Engineer: The target is the epsilon subunit of F0F1 ATP synthase from Micrococcales: MAAVLNVEVVSRESVVWQGEAKYVRARTAAGDIGVMAGHQPTLALLSEDGELVIDPVDGERKTARLHEGFLTVSNNRVVIAAKSADI

The starting binder is a nanobody, numbered sequentially rather than by an antibody scheme: QVQLVESGGGVVQPGRSLRLSCAASGSTSNIFLMGWYRQAPGKQRELVASILISTGLTNYADSVKGRFTISRDNSKNTMYLQMNSLKPEDTAVYYCYAYTFYRRSGVRVDIDSYWGQGTQVTVSS

Predicted complex (target, then binder):
């Protein structure tokens, strides 16, 4: 039995992605952050331009470019909100 | 619109302390997180600290961990940065910033950022 992340990625225009994931990586103001289940509570600011990588529980790796925003993690729930995203 | 005004900067000797304040005014109800960036001459802006309003969860740059503390007055729209054990490397203009975040009906979100004008901190003997 493997714990998973519950992920929501939103932008001004739409929900970019939502689902269960094994892994999320994002470019923050302090560098890249990688998140897996069990990750401690975290607040990070997204860079002005950076790659987001998601490994869904089911399906192929997803990538996007995010432009300013934030990422929060708590209790395996990941919320990523960006001013804009390019898929 | 959100307006942010910093105060508390100044000139101090190494090893001393300063406390910065950031007062938010205007349409503050949707402020989701606040924090501090700093910029030294000729350098890129560097994240210093941030705080999530709803939970108080904080984040610090490695260079300031253990020396700086971000906090917020729950009864006011004021955020603080306590800066202890100051070093010459901490010399910079310190900017307060905020993100507002609001979910509209459906899938749309409003997310915006706001910046103060900055307050100078100089650490020198």
């Amino acid at each position: 039995m493997a714990a998973v992340l519950n992920v929501e990625v939103v932008s001004r225009e739409s929900v970019v992605w939502q689902g269960e994931a094994k892994y999320v990586r994002a470019r923050t103001a302090a560098g890249d952050i990688g998140v897996m289940a069990g990750h401690q509570p975290t607040l990070a600011l997204l860079s002005e331009d950076g790659e987001l990588v998601i490994d869904p529980v089911d399906g192929e790796r997803k990538t996007a470019r995010l432009h300013e925003g934030f990422l929060t993690v708590s209790n395996n729930r990941v919320v990523i909100a960006a001013k804009s995203a390019d898929i | 619109q959100v307006q942010l005004v910093e105060s508390g900067g100044g000139v101090v000797q190494p090893g001393r302390s300063l406390r910065l304040s950031c007062a938010a005014s205007g349409s503050t109800s949707n402020i989701f997180l606040m924090g501090w960036y700093r910029q030294a001459p000729g350098k890129q802006r560097e994240l210093v600290a941030s705080i999530l309003i709803s939970t108080g969860l904080t984040n610090y740059a490695d260079s300031v961990k253990g020396r700086f503390t971000i906090s917020r007055d729950n009864s006011k729209n004021t955020m603080y940065l306590q800066m202890n054990s100051l070093k010459p490397e901490d010399t910079a203009v310190y900017y307060c910033y905020a993100y507002t975040f609001y979910r509209r009906s459906g899938v749309r979100v409003d997310i915006d950022s706001y910046w103060g004008q900055g307050t100078q901190v100089t650490v020198s003997s």

How does it sit?

Analyst: All structures and outcomes here are predictions, untested by experiment. The nanobody covers a nonpolar face around the target's Leu43, Leu45 and Phe70, using CDR1, CDR2 and some framework. CDR3 extends across the target's Val10 and Ala81 and forms salt bridges with its Glu8 and Arg12. Each step edits the incumbent, the best design so far.

Engineer: Tell me whether F32A, in CDR1, gains or loses affinity.

Analyst: It gains predicted affinity and becomes the incumbent. Phe32 rests against the target's Phe70, which alanine only grazes, and the binder's Asn59 loses a backbone hydrogen bond to target Leu43. Those losses don't explain the gain, though the ring may have crowded the site.

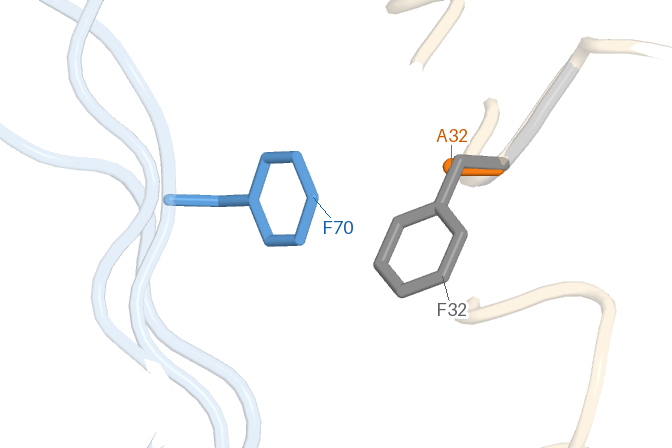
F32A beside target Phe70, with the old side chain gray, the new one orange and target residues blue. These views use one predicted model apiece and draw its polar contacts as dashes; only those that persist from model to model count as bonds in the text.

Engineer: Were CDR2 to carry I51M, how would the binder fare?

Analyst: Likely on par with the incumbent, which stays. Both side chains merely brush the target's Leu43, so this position probably contributes little directly.

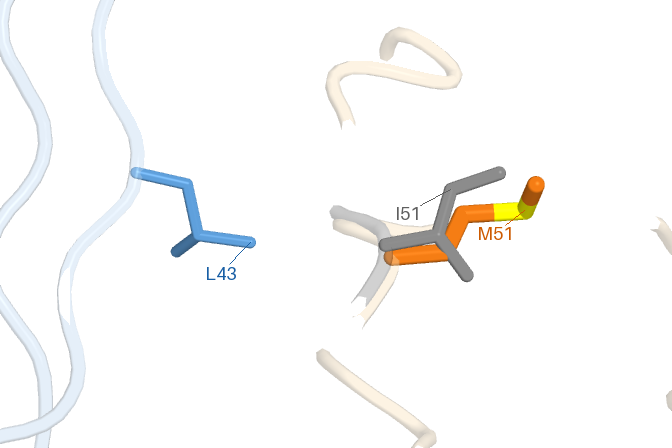
I51M near target Leu43.

Engineer: Does I111D, in CDR3, compromise recognition?

Analyst: Yes, severely, in the prediction. Aspartate gains a salt bridge to the target's Arg12 but gives up isoleucine's contacts with Ala81, Ala82 and Lys83. The binder's Leu47, Tyr97 and Tyr99 also lose contacts. A charge pair seems a poor substitute for nonpolar packing here.

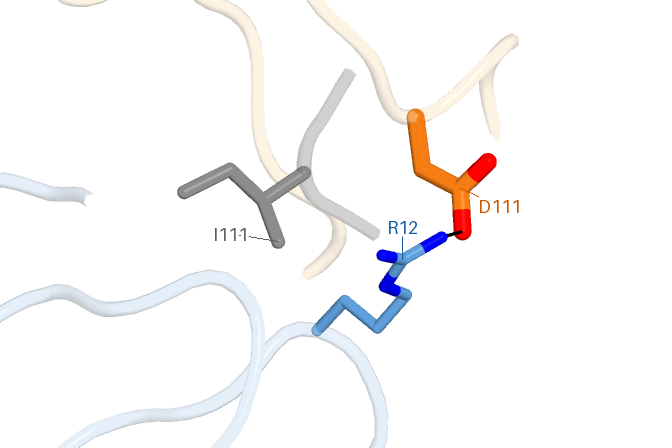
I111D and target Arg12, with the old binder overlaid on the new pose.

Engineer: Does R103I, also in CDR3, gain or lose affinity?

Analyst: It is predicted to lose a great deal. Arginine pairs with the target's Glu8, despite the like charge of Arg77 nearby, whereas isoleucine finds no lasting contact. The binder's Val107 and Val109 lose contacts too, suggesting that the long polar side chain steadies the loop.

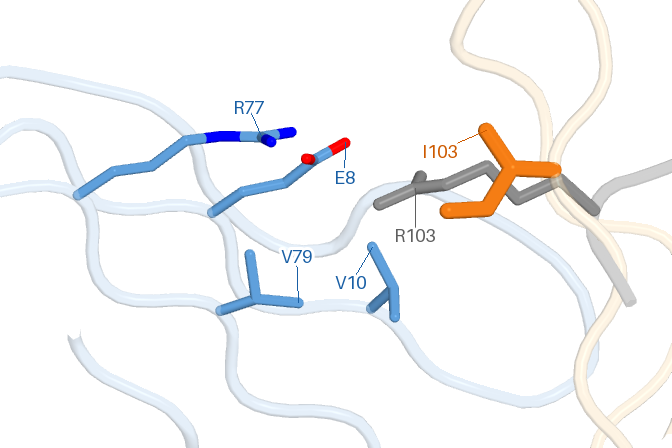
R103I with target Glu8, Val10, Arg77 and Val79.

Engineer: How would the binder fare with L33V in CDR1?

Analyst: Likely better, so this edit joins F32A in the incumbent. Valine keeps leucine's contacts with the target's Leu43 and Phe70 but releases Leu45, which the binder's Ser50 now meets. A shorter side chain may let the surfaces settle together.

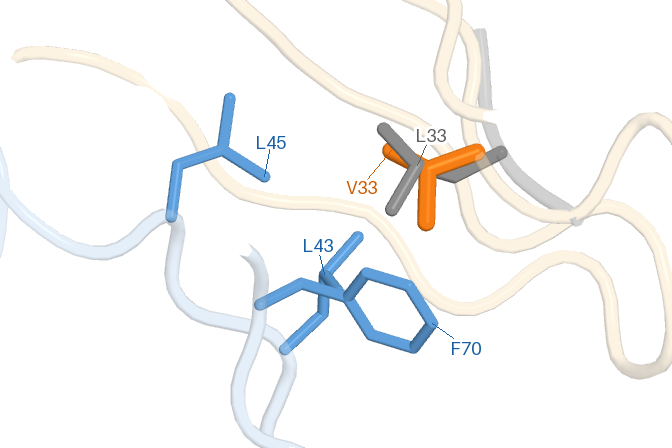
L33V with target Leu43, Leu45 and Phe70.

Engineer: Does F101I, in CDR3, compromise recognition?

Analyst: Yes, predicted recognition suffers. Phenylalanine spans the target's Val10, Phe70 and Ala81, while isoleucine loses Val10 and only skims the others. This patch apparently needs the ring's breadth as well as its nonpolar character.

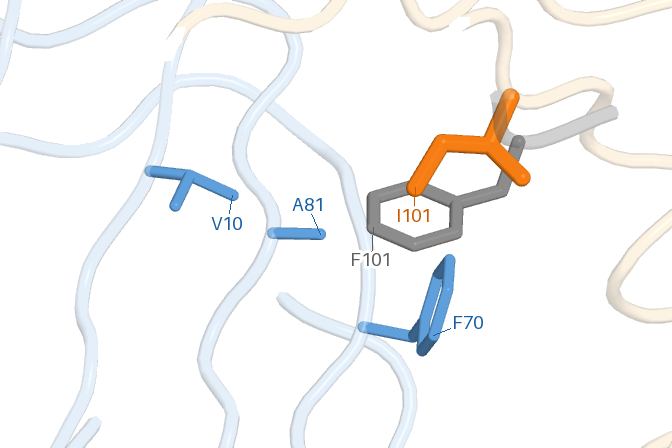
F101I with target Val10, Phe70 and Ala81.

Engineer: Does V107A, further along CDR3, gain or lose affinity?

Analyst: Neither; predicted affinity is about the same, and the incumbent stands. Valine lies against the target's Val10 and Val15, while alanine just brushes Ser14 and Val15. That packing looks dispensable.

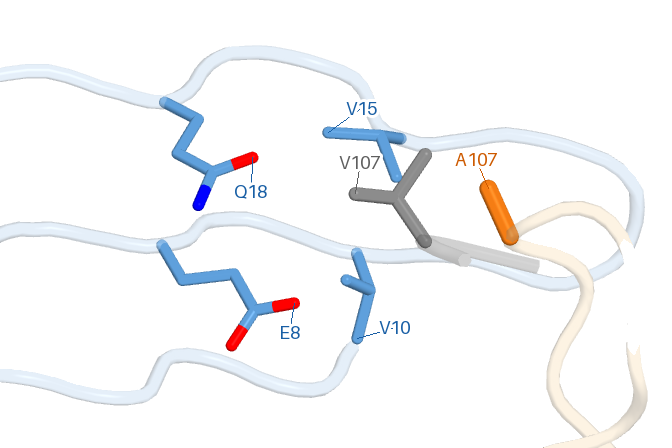
V107A near target Val10 and Val15.

Engineer: Were the binder to carry V33F, how would it fare?

Analyst: Likely far worse. The ring adds the target's Leu45 to valine's partners, Leu43 and Phe70, but the binder's Ser50 loses Leu45. I infer that the space is too tight for it.

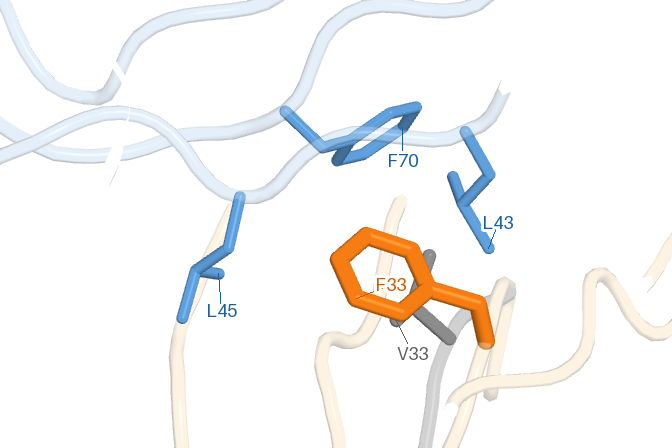
V33F with target Leu43, Leu45 and Phe70.

Engineer: Does I111H compromise recognition?

Analyst: Yes, the predicted loss is large. Histidine hydrogen-bonds to the backbone of the target's Ala82 but abandons Phe70, Ala81 and Lys83. As with aspartate, a new polar contact seems unable to replace isoleucine's fit.

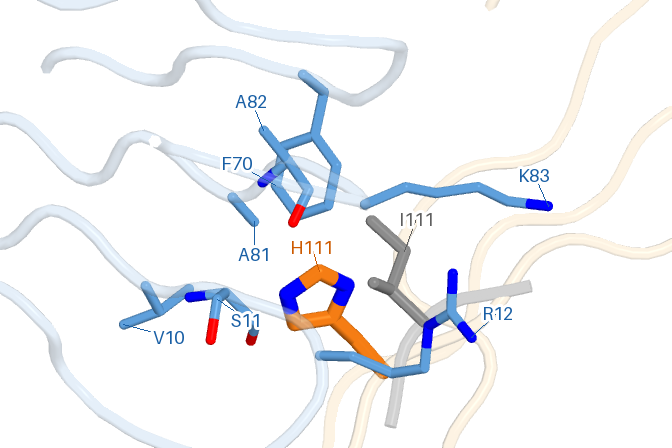
I111H with target Arg12, Phe70, Ala81, Ala82 and Lys83.

Engineer: Tell me whether V33T gains or loses affinity.

Analyst: It loses predicted affinity. Threonine resembles valine in shape and touches the same target residues, Leu43 and Phe70. The probable cost is placing a hydroxyl among nonpolar side chains.

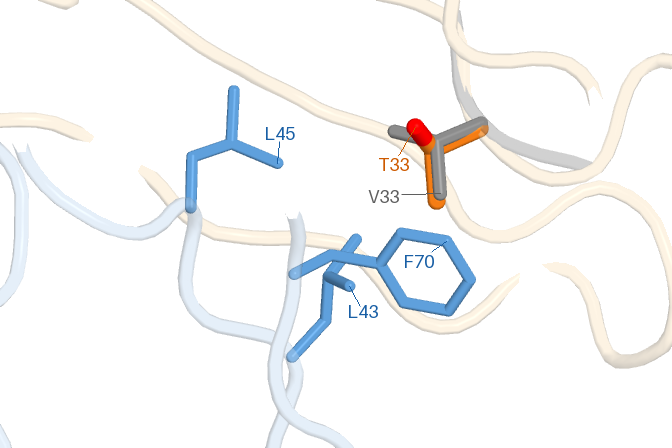
V33T with target Leu43, Leu45 and Phe70.

Engineer: How would L52R, in CDR2, fare?

Analyst: Likely worse. Leucine sits against the target's Thr72, while arginine only glances off Leu43, Phe70 and Thr72. The binder's Tyr99 and Arg103 also lose interactions, despite some new CDR3 contacts. This largely nonpolar spot seems to offer the charge no partner.

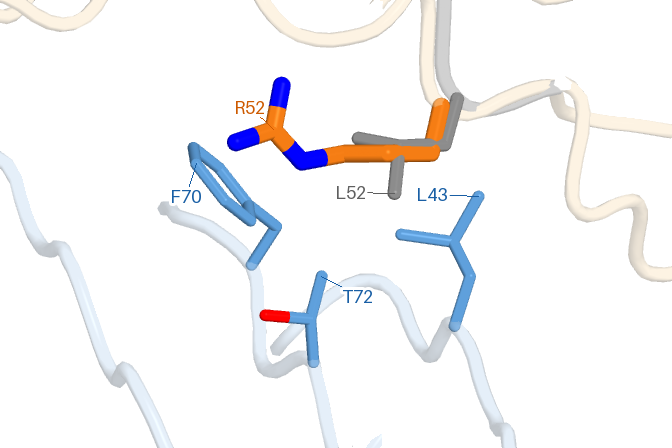
L52R with target Leu43, Phe70 and Thr72.

Engineer: Does Y99R, in CDR3, compromise recognition?

Analyst: Yes, heavily, by prediction. Arginine keeps tyrosine's hydrogen bond to the backbone of the target's Gly69 but loses Leu45 and Phe70. That suggests the ring matters more than the bond.

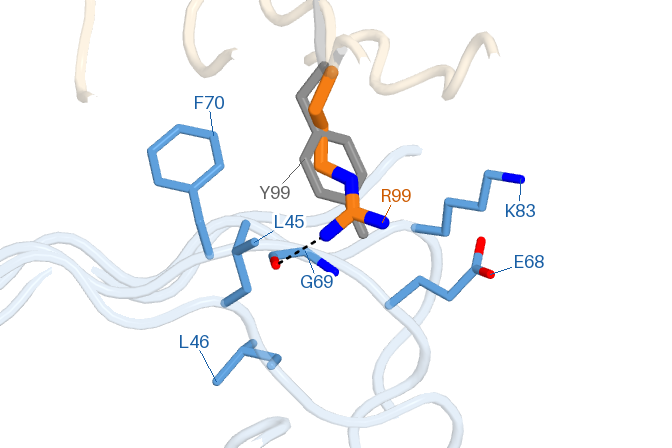
Y99R with target Leu45, Gly69 and Phe70.

Engineer: Does Y99G gain or lose affinity?

Analyst: Predicted affinity falls sharply. Glycine retains only a faint touch of the target's Phe70, losing Leu45 and Gly69, and contacts shift along CDR3. Removing the ring probably leaves a gap and loosens the loop.

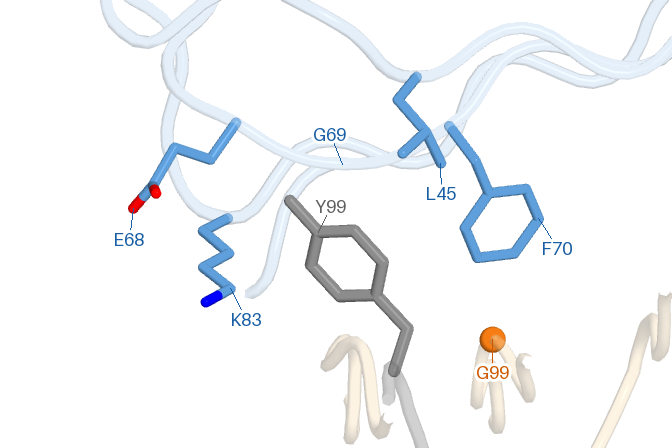
Y99G with target Leu45, Gly69 and Phe70.

Engineer: Were CDR2 to carry L57G, how would the binder fare?

Analyst: Likely much worse. Leucine covers the target's Pro41, Thr42 and Leu43, while glycine scarcely reaches Leu43. Nothing replaces that packing, which appears to secure this edge of the interface.

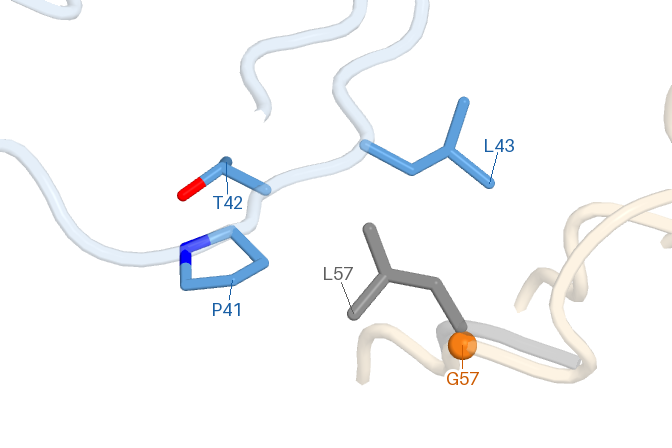
L57G with target Pro41, Thr42 and Leu43.

Engineer: Does V107D compromise recognition?

Analyst: No, predicted recognition is essentially unaffected, and the incumbent remains. Aspartate keeps the target's Val15 and loses Val10. Tolerance of a charge suggests a partly exposed position.

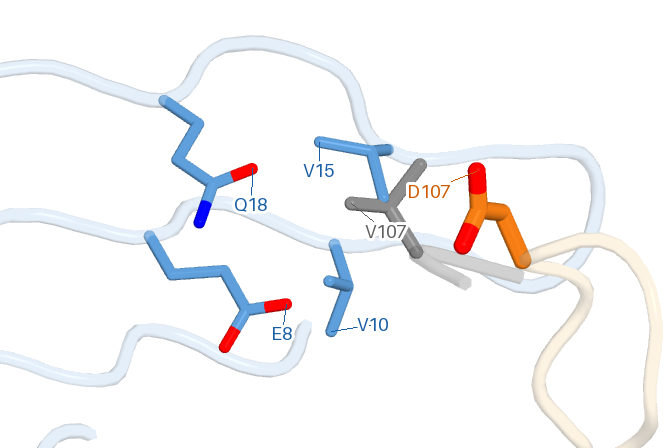
V107D near target Glu8, Val10 and Val15.

Engineer: Does V107Y gain or lose affinity?

Analyst: Neither, by prediction, so valine stays. Tyrosine also loses the target's Val10, while touching Val15 and adding a backbone-to-backbone hydrogen bond with it. Small, charged and aromatic replacements all fare alike here.

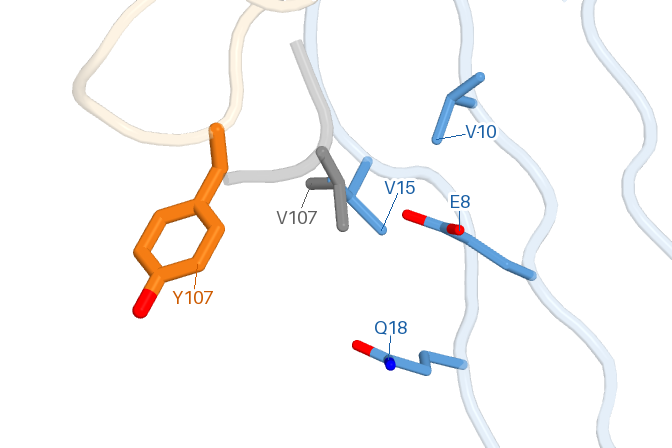
V107Y near target Val10 and Val15.

Engineer: How would the binder fare with Y99F?

Analyst: Likely better, and it becomes the incumbent. Phenylalanine gives up the target's Leu45 and the hydrogen bond to Gly69, but still lies against Gly69 and Phe70 and now reaches Lys83. The binder's Val33 picks up Leu45, Asn59 regains its bond to target Leu43, and Arg103 trades Glu8 for the backbone of target Arg12. Without its hydroxyl, the ring may seat more comfortably.

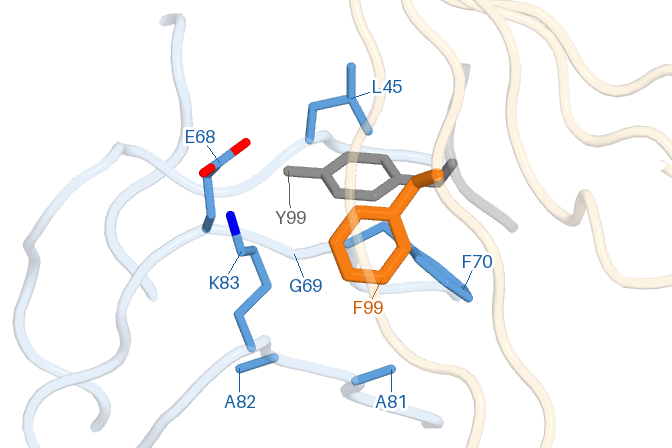
Y99F with target Leu45, Gly69, Phe70 and Lys83.

Engineer: Which design is best overall?

Analyst: The one combining F32A, L33V and Y99F, predicted to be far better than the start, with a confidently modelled interface: QVQLVESGGGVVQPGRSLRLSCAASGSTSNIAVMGWYRQAPGKQRELVASILISTGLTNYADSVKGRFTISRDNSKNTMYLQMNSLKPEDTAVYYCYAFTFYRRSGVRVDIDSYWGQGTQVTVSS

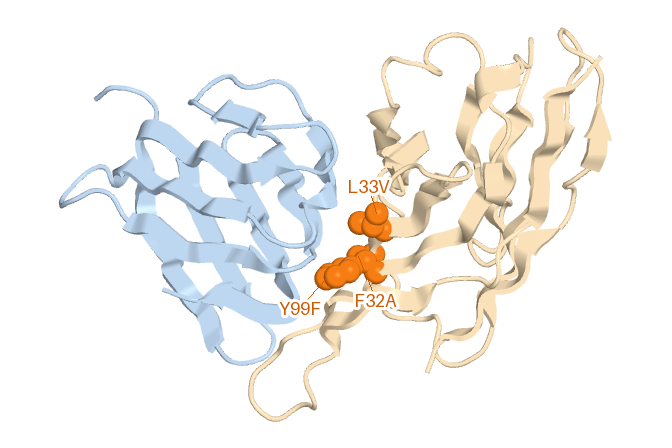
The final complex, with the target pale blue, the binder pale orange and side chains that differ from the start as orange spheres.

Engineer: What does this target want from a binder?

Analyst: The predictions favor closely fitted nonpolar side chains over the target's Leu43, Leu45 and Phe70 and the neighboring strands. On the binder, that means a small alanine at 32, a compact valine at 33, leucines at 52 and 57, phenylalanines at 99 and 101, and isoleucine at 111.

Around that core, they favor keeping Arg103, whose polar partner can vary. The final model also pairs the binder's Asp112 with target Arg12 and Lys83, and its framework Arg45 with target Glu48, though no step edits either. Binder positions 51 and 107 tolerate the replacements tried without benefiting.

The predictions argue against bulk or a hydroxyl at 33, arginine at 52 or 99, shrinking 57, removing the rings at 99 or 101, and polar replacements at 111, even those that add a hydrogen bond or salt bridge.